Target, the ArnR1-like winged helix-turn-helix domain-containing protein from Methanosarcinaceae: MIHLGGINIKRRSKTDIAEEILKVAMNGANKTHIVNEANINFNIASRYLEMLNEKELIKHENGFFITTDKGKIFHGIAKELKL

Starting binder, a 117-residue nanobody (VHH): EVQLVESGGGLVQPGRSLTLSCAASGFLSSFLLVGWYRQAPGKQRELVAAIVRSKPSYADSVKGRFTISRDNAKNSIYLQMNSLRPEDTALYYCAAAKRYTYEMDYWGQGTQVTVSS

Backbone model:
């Protein structure tokens, strides 16, 4: 991983994708909603949802994904750090 | 190596207050974020409060009752717990991270808080 400090590359980092999913799922969202709102494909969404659920940032109930209190806190931290 | 040591736990009656302290053996200012977790018997450890730079964040269950602060000069992190309830009974852990990875890198051993009549 190489940081190009003086060059701004407009692309999605892993943190950018994770934070958008947490944002979309704040009030609950199914996977299709997440895919559309986060502008990602289903495979990417599945991988991130699994990771976020494993870290307890999101929970999954009956096809809905809901950002947890931990998820809301870390989303707020990411905004403060401008990630 | 950084060590975190909690203190201030104890048995208190509902409605009362308690202040937890966490002493860091290294420079607290070197950490990106610091926080307090708790784990009740039979439950998963949960994030209660965190602070990055000067901005605190709280779990919904403790908002308005708990206040996190850090004092970099004293290498200490505090949790002021007001209006304590039986459901606040837990082992409370101080934690800190140097990087944003959704996980904490350093953990204390915990201090027990018991809220009971």

The structures and outcomes described here were all computed, and remain unverified by measurement. Residues are numbered sequentially along each chain, not by an antibody scheme.

The site was largely helical, with a nonpolar patch formed by target I73, F74, I77, A78, L81 and L83. Around it lay the target's charged E19, K55, D69, K70, K72 and E80. The starting binder met this surface with all three binding loops (CDR1 to CDR3) and with framework residues L47 and D60.

## Round 1: L32I and T101N

Following L32I in CDR1 and T101N in CDR3, the target was predicted to be bound far worse than by the starting design. Binder L32 had rested against target L81, while T101 only grazed target K55. The variant could not be placed reliably, so the cause was unclear, and the starting sequence remained the working design.

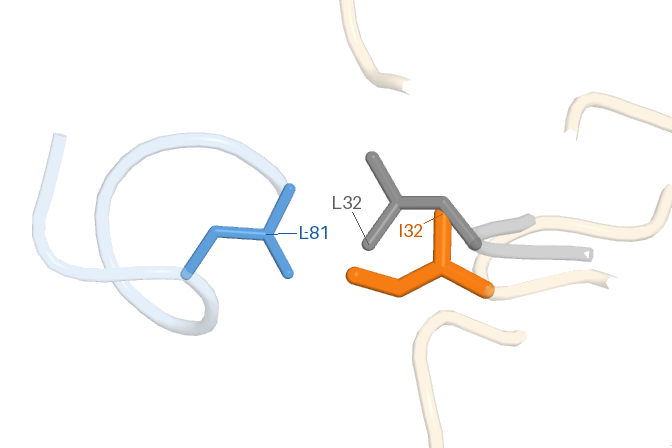
L32I beside target L81, with the old side chain in gray, the new one in orange and the target in blue. Only one of the repeated predictions is pictured each time, with dashes for its possible hydrogen bonds; the discussion ignores those that don't recur across predictions.

## Round 2: V52Y and A59M

When V52Y and A59M were applied to CDR2, predicted binding fell sharply, and neither was kept. Binder V52 had nestled among target I77, E80 and L81, and A59 had lain against target D69. Both swaps added bulk, so crowding was plausible, although no dependable pose emerged to show it.

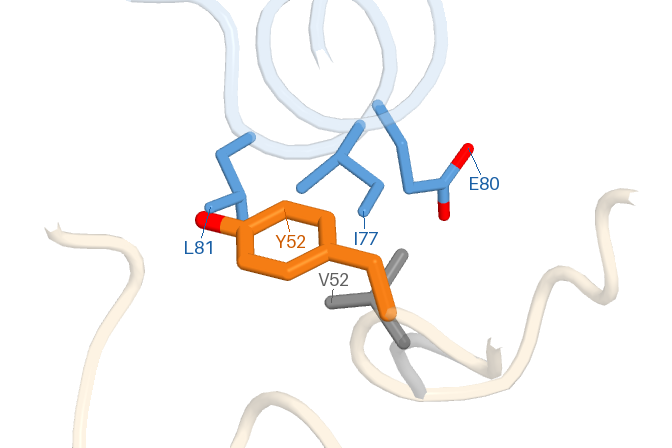
V52Y laid onto the earlier design's pose, with target I77, E80 and L81.

## Round 3: V52T and Y102L

Against the target, the V52T/Y102L variant performed worse in the model than the working design and was set aside. In CDR3, Y102 had hydrogen-bonded to target E19 and touched target K55, L57 and F74. The new arrangement was uncertain. Losing the tyrosine could have hurt, as could bringing a threonine hydroxyl up to target I77 and L81.

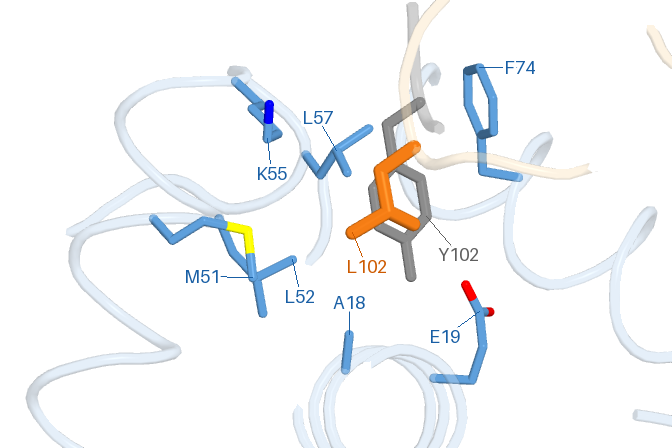
Y102L among target residues including E19, K55, L57 and F74.

## Round 4: R53N and Y102V

For the R53N/Y102V variant, computed binding showed a large loss relative to the working design. R53 in CDR2 had hydrogen-bonded to the backbone of target E80, and Y102 to target E19. Asparagine may have been too short for the first bond, and a valine side chain cannot make the second. The variant lacked a credible pose and was discarded.

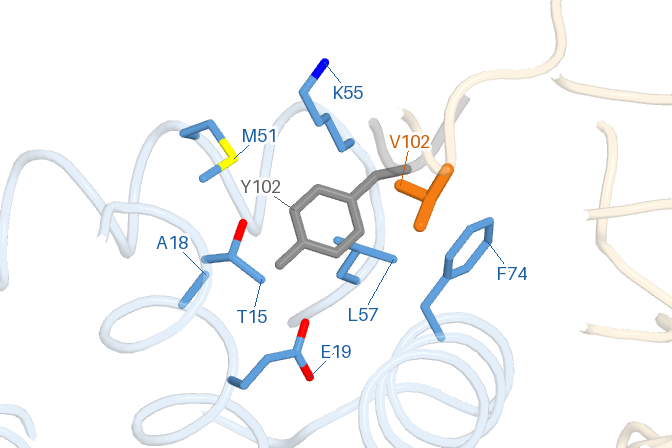
Y102V laid onto the earlier design's pose, near target E19, K55, L57 and F74.

## Round 5: L33I and Y100F

The model suggested that L33I in CDR1 and Y100F in CDR3 left affinity far lower than before, so the working design stood. Binder L33 had contacted target I77. Binder Y100 had covered much of the nonpolar patch while hydrogen-bonding to target E19 and the backbone of target F74. Phenylalanine lacks tyrosine's hydroxyl, but without a reliable pose the loss could not be assigned to either swap.

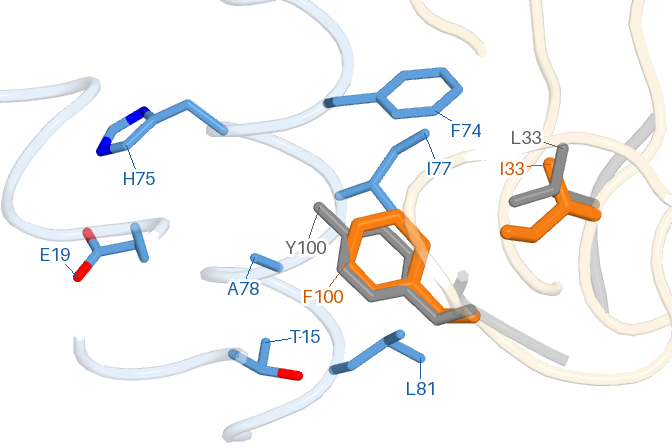
Y100F and L33I near target E19, F74, I77, A78 and L81.

## Round 6: T101E

The T101E variant was dropped, as it was predicted to bind worse. Binder T101 had only brushed target K55, and although glutamate could in principle pair with that lysine, no settled complex was obtained. So marginal a contact did not explain the loss.

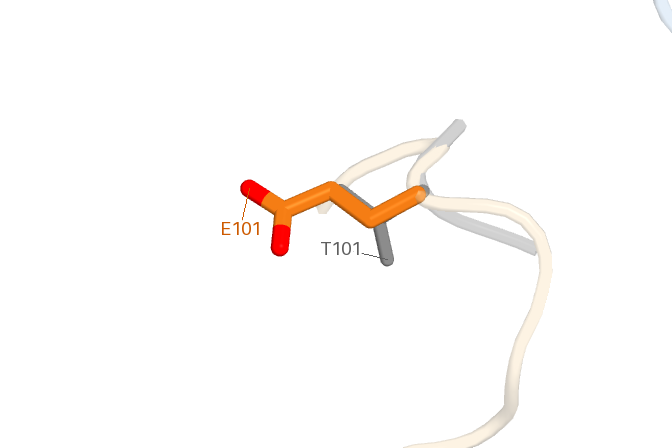
T101E, with no target residue close enough to be drawn.

## Round 7: Y100F and T101G

Following Y100F and T101G, the target was predicted to be bound better, and both swaps entered the working design. F100 gave up the tyrosine's hydrogen bonds but lay against target T15, F74, I77, A78 and L81, while G101 hardly met target K55.

Binder Y102 lost its contacts with the side chain of target E19 and with target K55, but gained a hydrogen bond to the backbone of target T15. In the framework, Q44 reached target E56, the R45 backbone bonded to target K70, and D60 lost its salt bridge to target K72. Since Y100F had been part of a loss in round 5, glycine's flexibility may have helped the loop seat the ring, though neither swap was tested alone.

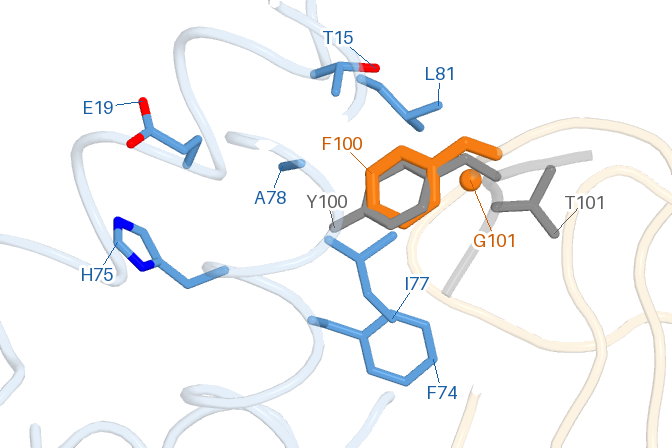
Y100F and T101G near target T15, E19, F74, I77, A78 and L81.

## Round 8: V52M and Y102F

With V52M and Y102F applied, modelled binding went down, and the pair was rejected. M52 kept valine's target partners, but F102 lost the tyrosine's hydrogen bonds to the target backbone at T15 and E19, and its contact with target L22. The new contacts of binder Q44 and R45 also disappeared, as did one between binder R53 and target L81. The missing hydroxyl may have contributed, but so may the longer methionine.

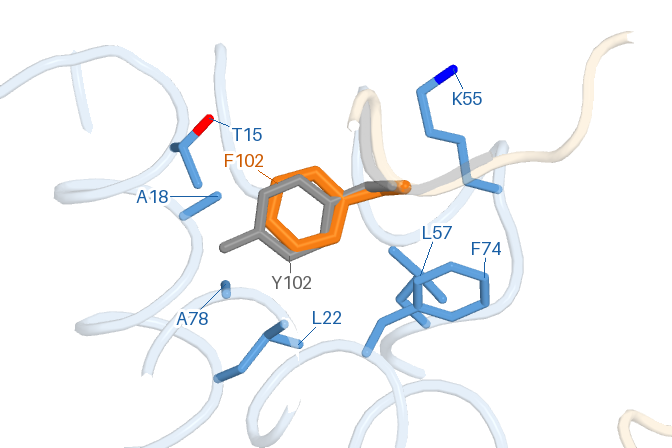
Y102F among target residues including T15, A18, L22, L57 and F74.

## Round 9: V52L and K98R

The V52L/K98R variant was predicted to perform far worse against the target than the working design, and was not retained. K98 in CDR3 had made no lasting target contact, whereas V52 sat directly against target I77, E80 and L81. Leucine might have fitted poorly there, but the complex was too uncertain to separate the swaps.

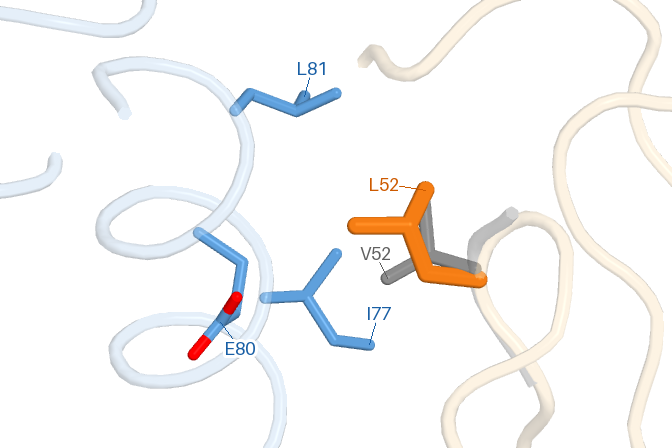
V52L with target I77, E80 and L81.

## Round 10: R53V and Y102L

Binding was computed for the R53V/Y102L variant, and the result was a large loss that left the working design unchanged. Binder R53 had leaned on target L81, while Y102 had combined hydrogen bonds with packing against target T15, A18, L22, L57, F74 and A78. Smaller aliphatic side chains probably could not replace these interactions, though no trustworthy pose was available.

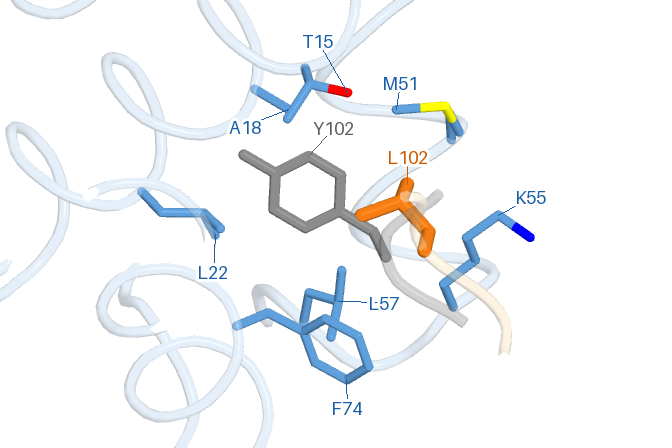
Y102L near target T15, A18, L22, L57 and F74.

## Round 11: A50G and V52I

According to the model, A50G and V52I in CDR2 left affinity far lower, and neither was adopted. Binder A50 had only skimmed target I77, which V52 contacted more fully. Glycine may have loosened the start of the loop, or isoleucine may have been too large. The variant's position on the target was unresolved.

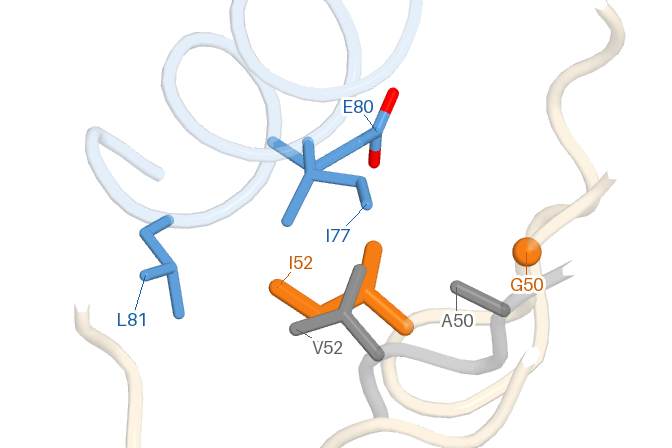
V52I and A50G with target I77, E80 and L81.

## Round 12: V52L

The V52L variant was dropped for weaker predicted binding. Leucine still touched target I77, E80 and L81, but binder R53 lost target L81 and binder Q44 lost target E56. This lone swap suggested that a larger side chain at position 52 could keep its own partners while disturbing the fit elsewhere.

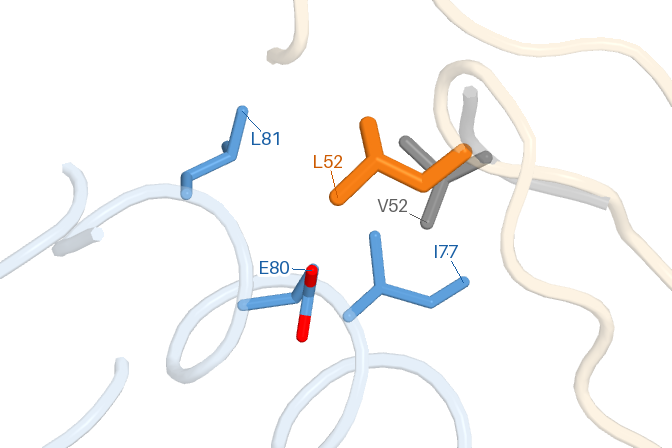
V52L beside target I77, E80 and L81.

## Round 13: Y58M and Y102L

After Y58M and Y102L, the target was expected to be bound far worse than by the working design, which was retained. Y58 in CDR2 had scarcely reached target I73, in contrast to the broad contacts of Y102. No convincing pose was found. Y102L had now lost alongside three different swaps, which implicated it without isolating it.

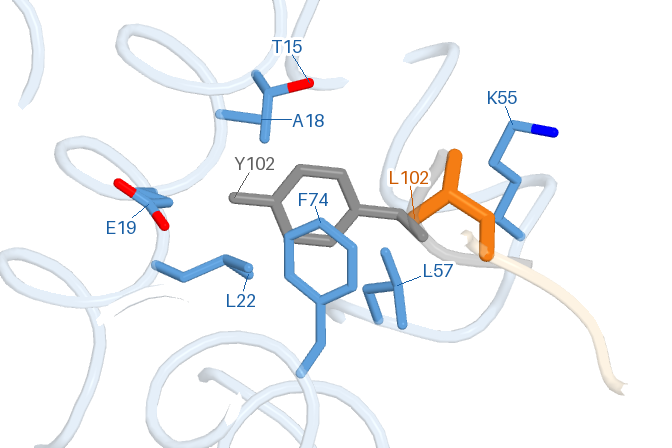
Y102L near target T15, A18, E19, L22, L57 and F74.

## Round 14: S57E and G101S

When S57E and G101S were applied, predicted binding stayed about flat, and the pair was not carried forward. In CDR2, S57 had lightly touched target I73 and I77, whereas E57 lay against target G76. S101, like glycine, only grazed target K55. Binder Q44 and R45 lost their contacts with target E56 and K70, perhaps offsetting the new packing.

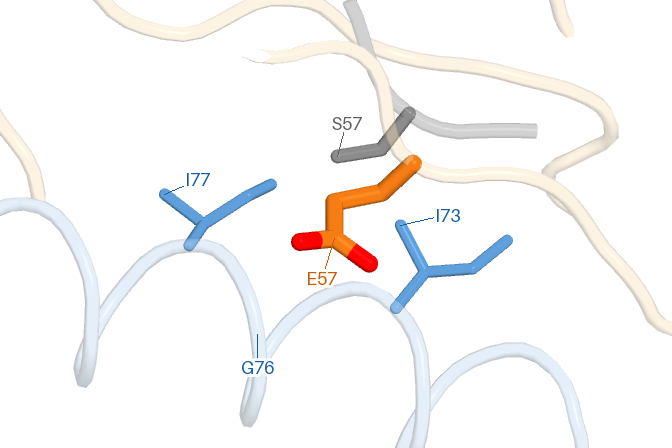
S57E with target I73, G76 and I77.

## Round 15: S57E and M104F

Against the target, the S57E/M104F variant performed better in the model and became the working design. E57 rested on target I73 and G76, where the target's glycine presumably left room for a longer side chain. In CDR3, M104 had lacked a steady partner, but F104 met the aromatic target F74.

Binder R53 also gained a salt bridge to target E80, while Q44 and R45 again lost their contacts. Comparison with round 14 pointed to F104, but the two variants also differed at position 101.

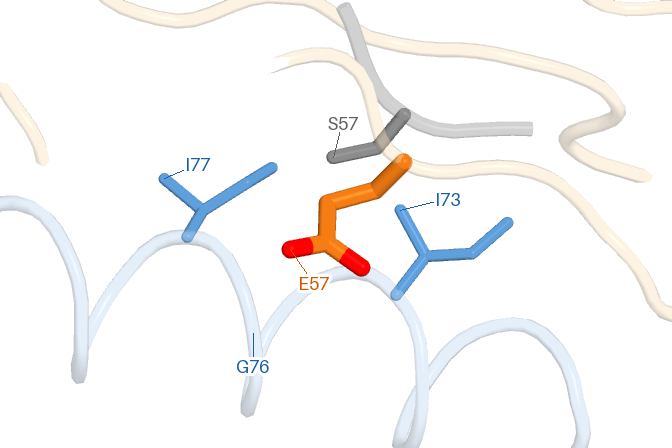
S57E beside target I73, G76 and I77.

## Round 16: L33I and E103D

For the L33I/E103D variant, the computed result was a gain in binding, and both swaps were kept. I33 preserved the contact with target I77, while the shorter acid at CDR3 position 103 moved its salt bridge from target K55 to target K70.

Binder A59 gained target D69, F100 exchanged target T15 for L83, and Y102 traded its bond to the target T15 backbone for one to target E19. Binder R53 lost target L81. These shifts suggested a better-seated CDR3, although the credit could not be divided between the swaps.

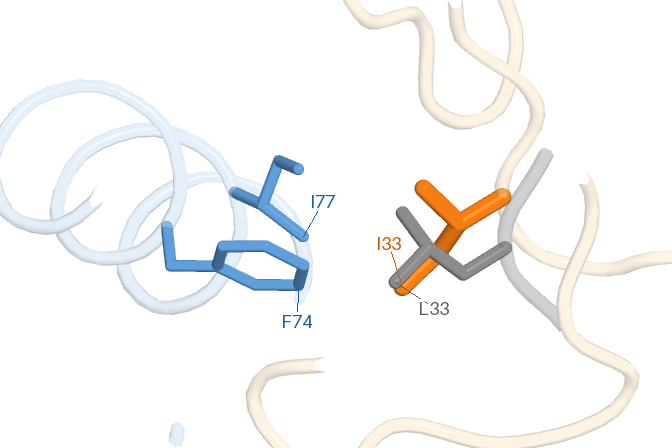
L33I with target F74 and I77.

## Round 17: P56G

The model suggested that P56G in CDR2 left affinity higher than before, and the swap was kept. Neither residue made a steady target contact, so contacts did not explain the gain. Replacing rigid proline with glycine may have eased the backbone between binder K55 and E57, both of which touched the target.

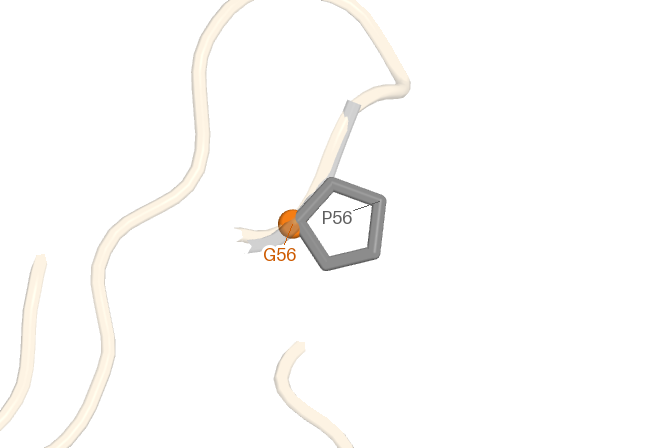
P56G, with no target residue near enough to be drawn.

## Final design

The best design carried L33I, P56G, S57E, Y100F, T101G, E103D and M104F. It was predicted to bind far better than the start, with a confidently modelled interface.

Final sequence: EVQLVESGGGLVQPGRSLTLSCAASGFLSSFLIVGWYRQAPGKQRELVAAIVRSKGEYADSVKGRFTISRDNAKNSIYLQMNSLRPEDTALYYCAAAKRFGYDFDYWGQGTQVTVSS

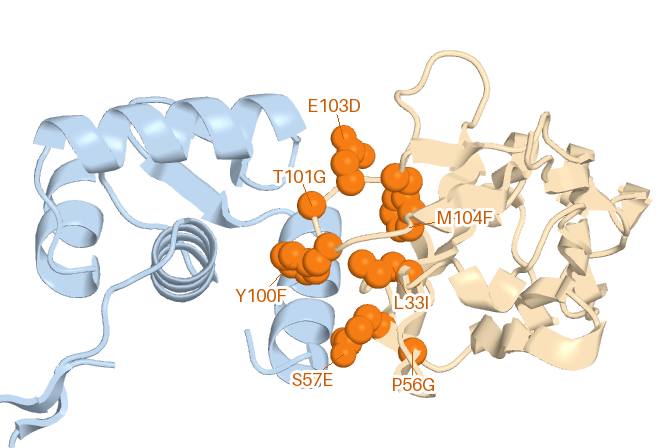
The whole final complex, with the target in pale blue, the binder in pale orange and side chains that differ from the start as orange spheres.

The predictions favored an aromatic CDR3. Binder F100 covered target F74, I77, A78, L81 and L83, and F104 joined it on target F74. Binder Y102 both packed and hydrogen-bonded to target E19. Aliphatic side chains at binder positions 32, 33, 47 and 52 completed the cover of the nonpolar patch.

At the rim, the favored design paired binder R53, D60 and D103 with the oppositely charged target E80, K72 and K70, respectively, and laid the longer E57 over target I73 and G76. Glycine was favored at binder position 56 and, together with F100, at 101.

The predictions argued against glutamate at 101 and against replacing V52 or Y102. Every variant with a larger or more polar residue at 52, or without tyrosine at 102, fared worse, although among those swaps only V52L was tested alone.